The binder covers a surface of a bacterial aldo/keto reductase that is built mostly from loops, with a few helices and strand residues at its margins. Lysines and arginines are scattered across it, among tyrosines, glycines and aliphatic side chains.

The target sequence is: METMNWRPLTQNIRVSPLGLGTVKFGRNEQVKYPESFELPSDGDIHRLLDTAREAGVNLLDTAPAYGASEERLGRLLAERGETDDWVLSSKAGEEFADGESRFDFSPDAIRRSVERSLRRLGRERLELLLLHSDGDDTRILRESGAVEVLRELRDAGKLGAIGVSSKTVEGGRLAIELGLDAVMVAYNPGYREEEPVLDAAAAAGRAVLVKKALGSGWGIRDTGGGGPDPGRVAESFRFVFAHPATTAVIVGTLNPENLAANARYVDEATREGADLTPNSRIP

The starting design, a 69-residue minibinder, is: SKVILFVPEDKIDQDARMFLDFLRENFPDHTIVVPEDGRTVFLFDPNGNYMEFDPEYFDYYDDILKELQ

The predicted pose of the binder on its target:
Amino acid sequence: METMNWRPLTQNIRVSPLGLGTVKFGRNEQVKYPESFELPSDGDIHRLLDTAREAGVNLLDTAPAYGASEERLGRLLAERGETDDWVLSSKAGEEFADGESRFDFSPDAIRRSVERSLRRLGRERLELLLLHSDGDDTRILRESGAVEVLRELRDAGKLGAIGVSSKTVEGGRLAIELGLDAVMVAYNPGYREEEPVLDAAAAAGRAVLVKKALGSGWGIRDTGGGGPDPGRVAESFRFVFAHPATTAVIVGTLNPENLAANARYVDEATREGADLTPNSRIP
Amino acid sequence: SKVILFVPEDKIDQDARMFLDFLRENFPDHTIVVPEDGRTVFLFDPNGNYMEFDPEYFDYYDDILKELQ
């Protein structure tokens, strides 16, 4: 299988254009699913990670808010001898414990959160750390002191890159203005509101991680009620990677066959997206 | 769908807002409730049975249609 071409997150960090989201590795508390309420087994996750490596995926996205995900991932990567083989992205500012989310963006809380994530993942350094916004992006970015802590931790060598998983266009643009390395935003054919953030990132040469690339809200009804259109997944990735700012998409499937298919679609889309870059020759 | 919001619409989480749009398109006879946290989404059928969702968990909203079959 031909692997995807990795691309710069920063000057010194390269990532696959598909990243694996890990919320489902550790969080099913107080969420009811009709038929799939069990967390995957360790064996299931090892098989998923095997598929990811075979497809050329090197980016894993986790967070303290994902229940046991960080601790579980750290243990499983150590069992594989792969603790240092992946680009790890985590988050700070939101915790999930006892069925409840708590947000704290104070400098001491952010510092403690990053140190805990490093311990859980078995790492001395994380490649990317994102502030996990509660929706009040401007307060978090301008007033909380969290950005200054992240800069200190990056300068100390504990973080490779810093950013925000923002909830507003204003917040995403502000993060770019403040010089953060990356933003994570929702972006798909049915939800284009964040394009000004992607535009700002492209102009400033900053990375964008896209979440919800496949959660368009245009569902199966667009297929005449016969089920998912086989080409809609590919179309969504083509749309997302047509924007020159898009560095990677994060997708959280537990199904190795879906992961492999997504990797193929993303590989195809990134070859097409290269033709749409500002430096592409267009007649 | 009937939508009941316990917080102002502009205080609803971004992921929850996208999920509301999906549910309204696909569950016209259901009631959708967003409680005070602005993030959790409840979907009630006409008989009052319900499911609770955290929209962060769904990259493929079609998974919900599959699960409700």

All structures and binding outcomes here are computational predictions, with no experiment behind them. Each step alters the binder and is compared with the parent sequence, the best design up to that point.

The first step is E25D, in the binder's first helix, where the glutamate makes a hydrogen bond involving backbone with the target's R221. The replacement is predicted to be neutral, and the parent sequence stays. The shorter aspartate only grazes R221, while the binder's D13 and M18 gain packing on the target's K167 and K212. The lost bond is either unimportant or compensated.

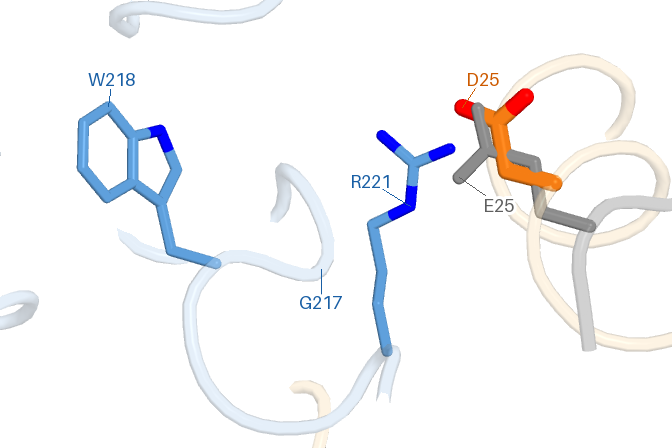
E25D near the target's G217, W218 and R221, with the old side chain in gray, the new one in orange and target residues in blue. Each close-up shows one of several predicted models, with close polar atoms joined by dashes; the discussion ignores those that don't recur across predictions.

Next come Q14P, M18I and N26V in the first helix, with E56Q in a loop. Q14 packs on the target's K167 and Y191 and hydrogen-bonds to Y191 and E194, M18 lies on A186 and Y191, and N26 brushes R221. E56 has a salt bridge to the target's K167 and a backbone hydrogen bond to K212. The variant scores above the parent sequence, and all four replacements are carried forward. P14 keeps only the K167 packing, I18 sits against the target's Y191, K212 and G215, and V26 and Q56 make glancing contacts. The binder's D13 and E25 also gain packing, on the target's K167 and G217. A better nonpolar fit may outweigh the lost polar bonds, though the credit cannot be divided here.

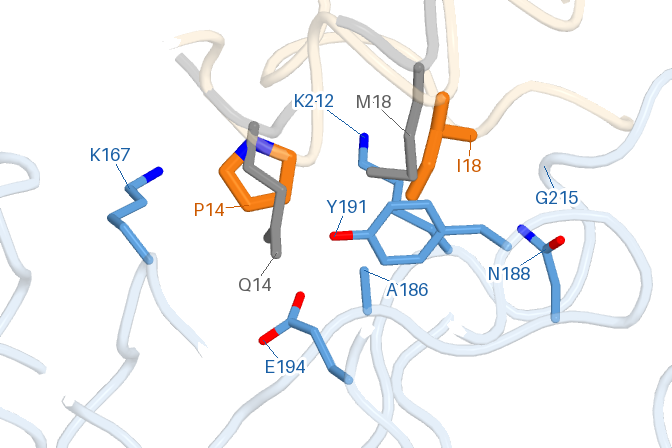
Q14P and M18I among the target's K167, A186, Y191, E194, K212 and G215.

E52K and P55L are tried together. E52, on the binder's fourth strand, packs on the target's K32, and P55, in the following loop, makes a backbone hydrogen bond to the target's K212. Computed binding goes down sharply, leaving no reliable pose. A lysine beside K32 could be repelled, and removing the proline could loosen the loop.

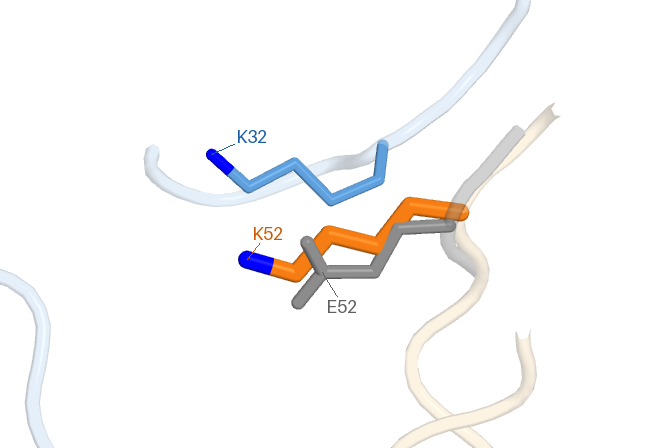
E52K beside the target's K32, with the variant laid onto the earlier design's pose.

D15Q changes a first-helix aspartate that forms a salt bridge with the target's K211 and packs on K212. This replacement alone is predicted to be strongly deleterious, and the binder can no longer be placed with confidence. Glutamine is longer and uncharged, so the site probably needs a compact carboxylate next to these lysines.

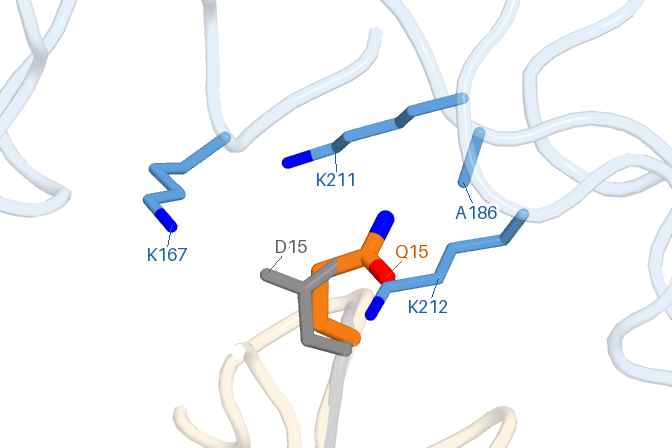
D15Q near the target's K167, K211 and K212, superposed on the earlier pose.

In the second helix, D62T replaces an aspartate that hydrogen-bonds to the target's N258. The variant scores far below the parent sequence and has no dependable pose. Threonine can also hydrogen-bond, but it lacks the charge and branches close to the backbone, so it likely cannot reproduce the carboxylate's geometry.

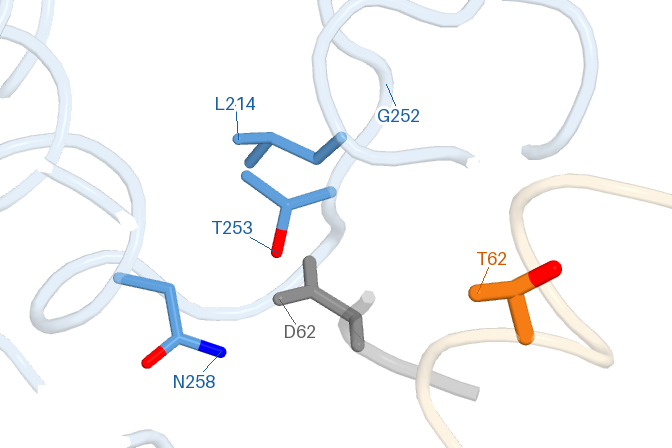
D62T with the target's L214, G252, T253 and N258, overlaid on the earlier pose.

The next step combines F22M, D59S, D63N and L65F. F22 packs on the target's G217 and I220, the loop residue D59 bonds to the backbone of G252, D63 pairs with K24, and L65 just reaches G227 and P228. Computed binding falls steeply, and the placement becomes uncertain. Losing two negative charges on this basic surface is a plausible cause, but so is losing the aromatic ring.

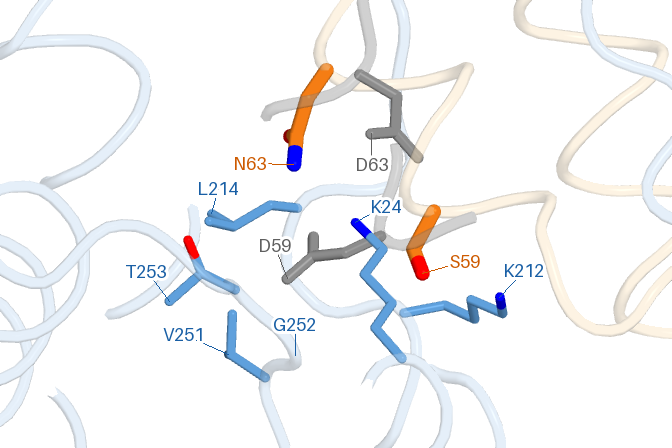
D59S and D63N near the target's K24, K212, G252 and T253, laid onto the earlier pose.

R17H and L68V alter one residue in each helix. R17 lightly touches the target's Y191 and E193, and L68 has no consistent partner. The pair is predicted to be deleterious. H17 packs on the target's Y191, V68 stays clear of the target, and the binder's E25 loses its packing on G217. The contacts explain little, although both new residues are poorer helix formers.

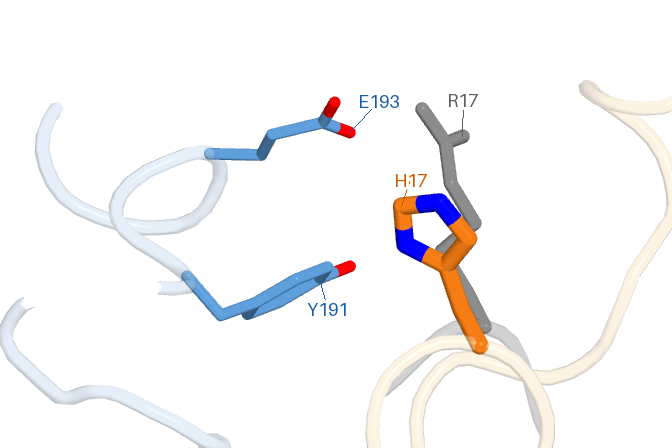
R17H next to the target's Y191 and E193.

F53Q, on the fourth strand, comes with D62L, I64L and L65Q in the second helix. D62 holds its bond to the target's N258, F53 and L65 only skim the target at K32 and at G227 and P228, and I64 makes no lasting contact. The design scores far below the parent sequence, without a trustworthy pose. Removing D62 could be enough, given the D62T result, and the two glutamines may also weaken the binder's own hydrophobic packing.

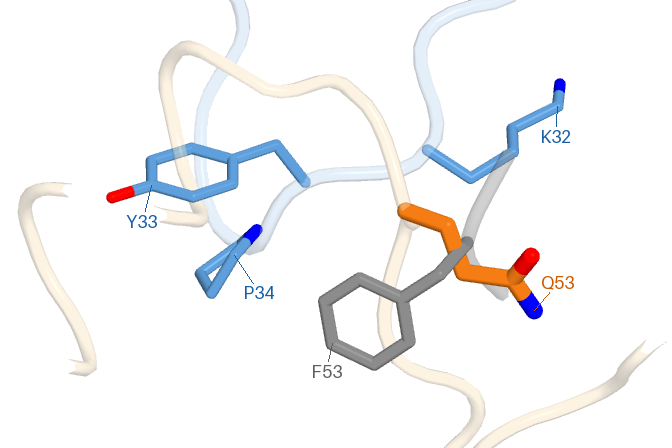
F53Q by the target's K32, Y33 and P34, superposed on the earlier pose.

D59S returns, now with I64V. The aspartate bonds to the backbone of the target's G252, while the isoleucine has no regular target contact. Computed binding drops heavily and no clear pose emerges. D59S has now been in two severe losses, which casts suspicion on the serine, but the smaller valine could also disturb the second helix.

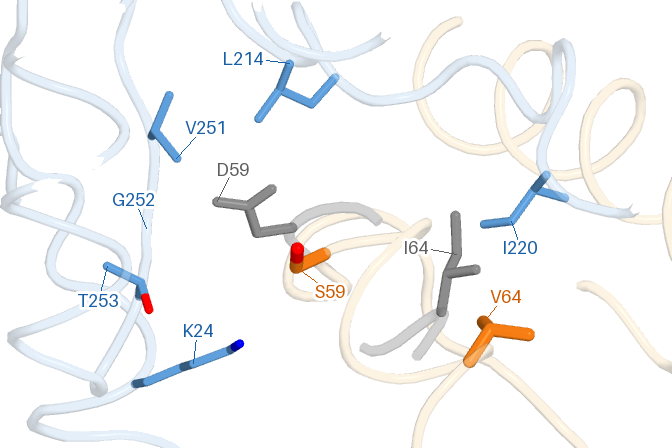
D59S and I64V with the target's K24, L214, I220 and G252, overlaid on the earlier pose.

Another step makes I18Y, F22N, F53W and Y57V. I18 packs on the target's Y191, K212 and G215, F22 on G217 and I220, and F53 grazes K32. Y57, in the loop, lies against the target's V23, K24, R27 and V31 and bonds to the backbone of R27. The set is predicted to be highly deleterious, and the binder's position is unresolved. Tyrosine may crowd position 18, while asparagine and valine give up broad aromatic surfaces.

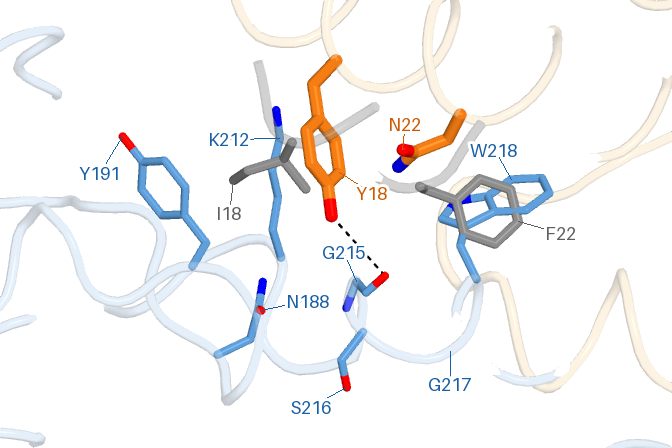
I18Y and F22N among the target's Y191, K212, G215, G217 and W218.

D15F, F22H, M51F and D54K follow. D15 and D54 form salt bridges with the target's K211 and R27, respectively, F22 rests on G217 and I220, and the strand residue M51 packs on P34. The variant scores far below the parent sequence and yields no credible pose. The loss of D15 might suffice, and a lysine facing the target's R27 would add repulsion.

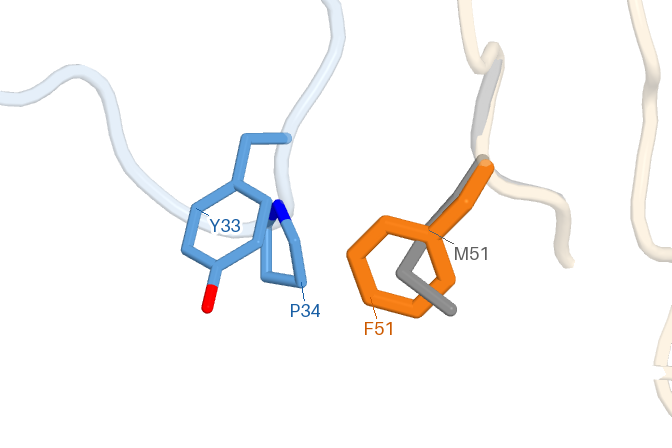
M51F beside the target's Y33 and P34, laid onto the earlier pose.

D21R and E67I replace an acidic residue in each helix, neither in steady contact with the target. Computed binding goes up, and both join the parent sequence. R21 forms a salt bridge with the target's E193 and bonds to the backbone of G190, while I67 packs on P34. The pose shifts: the binder's Q56 gains a backbone bond to the target's K212, D59 pairs with K24 and D62 packs on T253, while D13 loses its packing on K167. Both replacements seem to put idle positions to use, so either may be responsible.

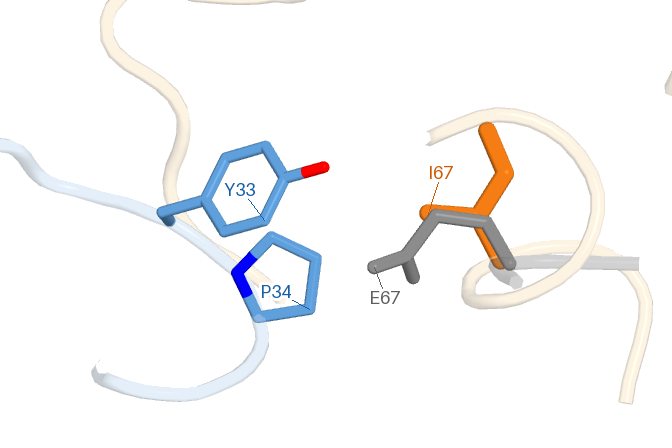
E67I next to the target's Y33 and P34.

Y57F, Y60H, D62N and D63S span the loop and the start of the second helix. Y57 packs on the target's V23, R27 and V31 and bonds to R27, and Y60 covers K212, L214 and G215. D62 now bonds to the target's T253, N258 and the backbone of L254, and D63 pairs with K24 and packs on Y33. The combination is predicted to be severely deleterious, with no settled pose. Each change is modest, but together they remove both charges and both tyrosine hydroxyls from a closely engaged segment.

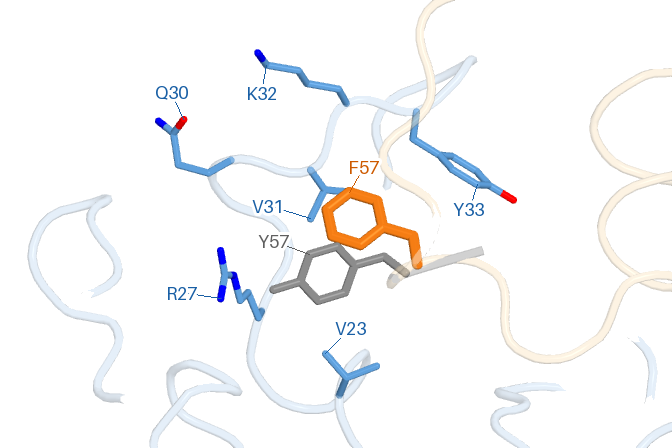
Y57F among the target's V23, R27, Q30 and V31, superposed on the earlier pose.

D15N is paired with L65W. D15 still bridges to the target's K211, and L65 brushes G226, G227 and P228. Computed binding goes far down, and the pose is again indeterminate. Asparagine keeps the size of aspartate without its charge, so the result fits a need for charge at position 15, although the bulky tryptophan may contribute.

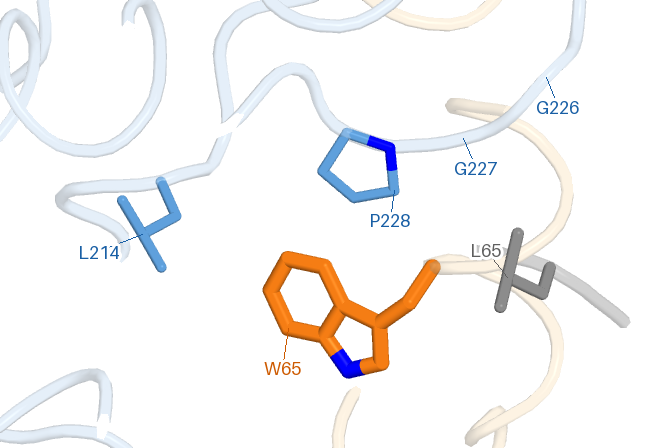
L65W near the target's L214, G226, G227 and P228, overlaid on the earlier pose.

I18M restores the starting residue where isoleucine packs on the target's Y191, K212 and G215. It scores below the parent sequence. Methionine touches the target's A186, Y191 and K212 but leaves G215, and the binder's D59 loses its salt bridge to K24. The stiffer, branched isoleucine probably fits better, which suggests that M18I contributed to the earlier gain.

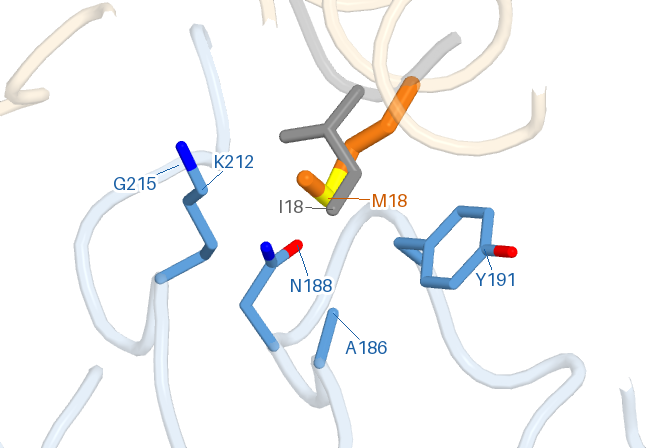
I18M among the target's A186, Y191, K212 and G215.

R17Q, D59P, Y61D and I67V are then made together. R17 grazes the target's Y191, D59 pairs with K24 and packs on G252, the loop residue Y61 lies on L214, V233, N258 and N262, and I67 on P34. The step is predicted to be deleterious. Q17 and V67 keep the same partners, P59 packs on the target's Y33, and D61 turns to V251, G252 and T253, bonding to the backbone of the latter two. The binder's R21 gains packing on the target's Y191, and L68 loses G225. D61 may partly take over the role of D59, preserving a pose at the cost of the tyrosine's packing.

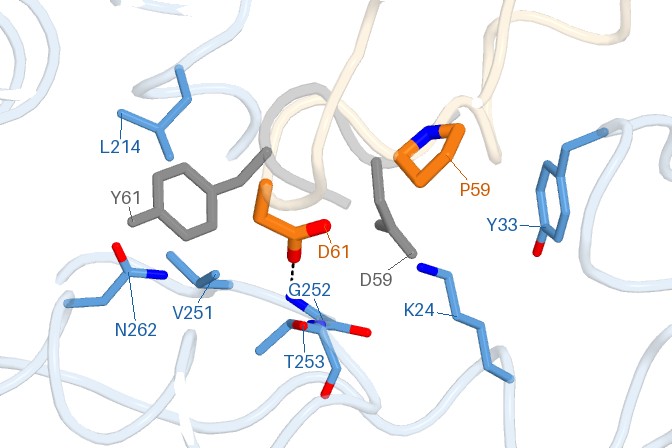
Y61D and D59P with the target's K24, Y33, L214, G252 and T253.

I64M changes a second-helix residue that by now packs on the target's I220 and P228. It is predicted to be beneficial and is kept. Methionine has the same partners, and the binder's Y60 gains a backbone hydrogen bond to the target's R232, while D59 loses its bridge to K24 and L68 its contact with G225. The longer, unbranched side chain may suit both the helix and this nonpolar patch, though the contacts alone do not settle it.

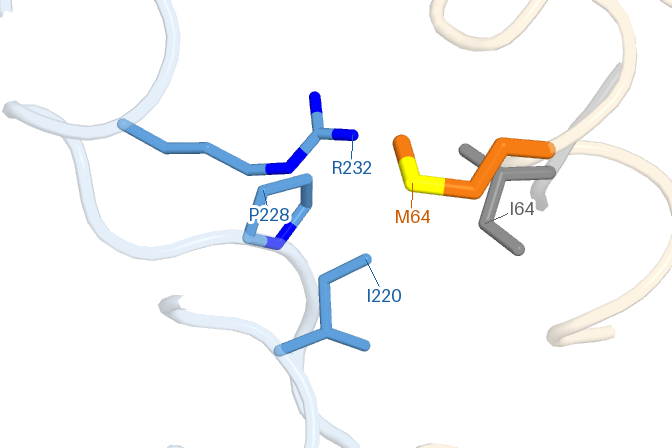
I64M beside the target's I220, P228 and R232.

The best design overall carries Q14P, M18I, D21R, N26V, E56Q, I64M and E67I. It scores far above the start, and its interface is modelled with confidence.

Its sequence is: SKVILFVPEDKIDPDARIFLRFLREVFPDHTIVVPEDGRTVFLFDPNGNYMEFDPQYFDYYDDMLKILQ

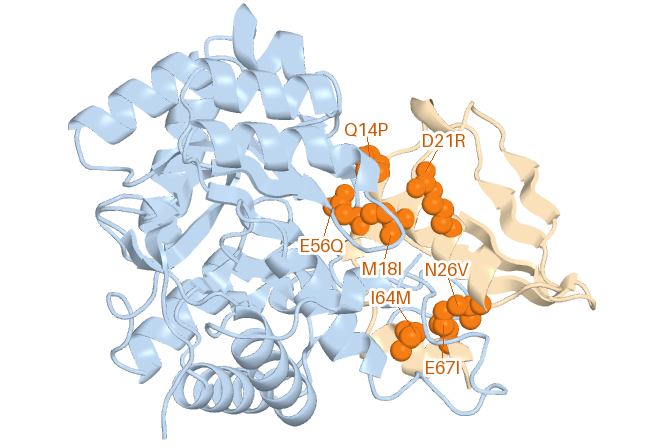
The final complex, with the target in pale blue, the binder in pale orange and side chains that differ from the start as orange spheres.

The predictions favor, most clearly, aspartate at binder position 15, against the target's K211, and at 62, against T253, L254 and N258. A single replacement at either causes a large predicted loss. On the nonpolar side, they prefer isoleucine to methionine at 18, on the target's Y191, K212 and G215, and methionine to isoleucine at 64, on I220 and P228.

Other preferences rest on grouped replacements and are less certain. They include the aromatic F22, Y57, Y60 and Y61, spread over the target's loops, D63 against the target's K24, and R21 reaching its E193. The binder's residues 52 to 58 supply backbone hydrogen bonds to the target's Q30, K32, Y33 and K212, so their conformation seems worth preserving. D59 and I67 have no steady target contact in the final model, and position 25 accepts either acid.

The things to avoid are neutralizing the anchoring aspartates and, more tentatively, placing lysine opposite the target's K32 or R27, putting serine at 59, or trading the interface aromatics for smaller side chains.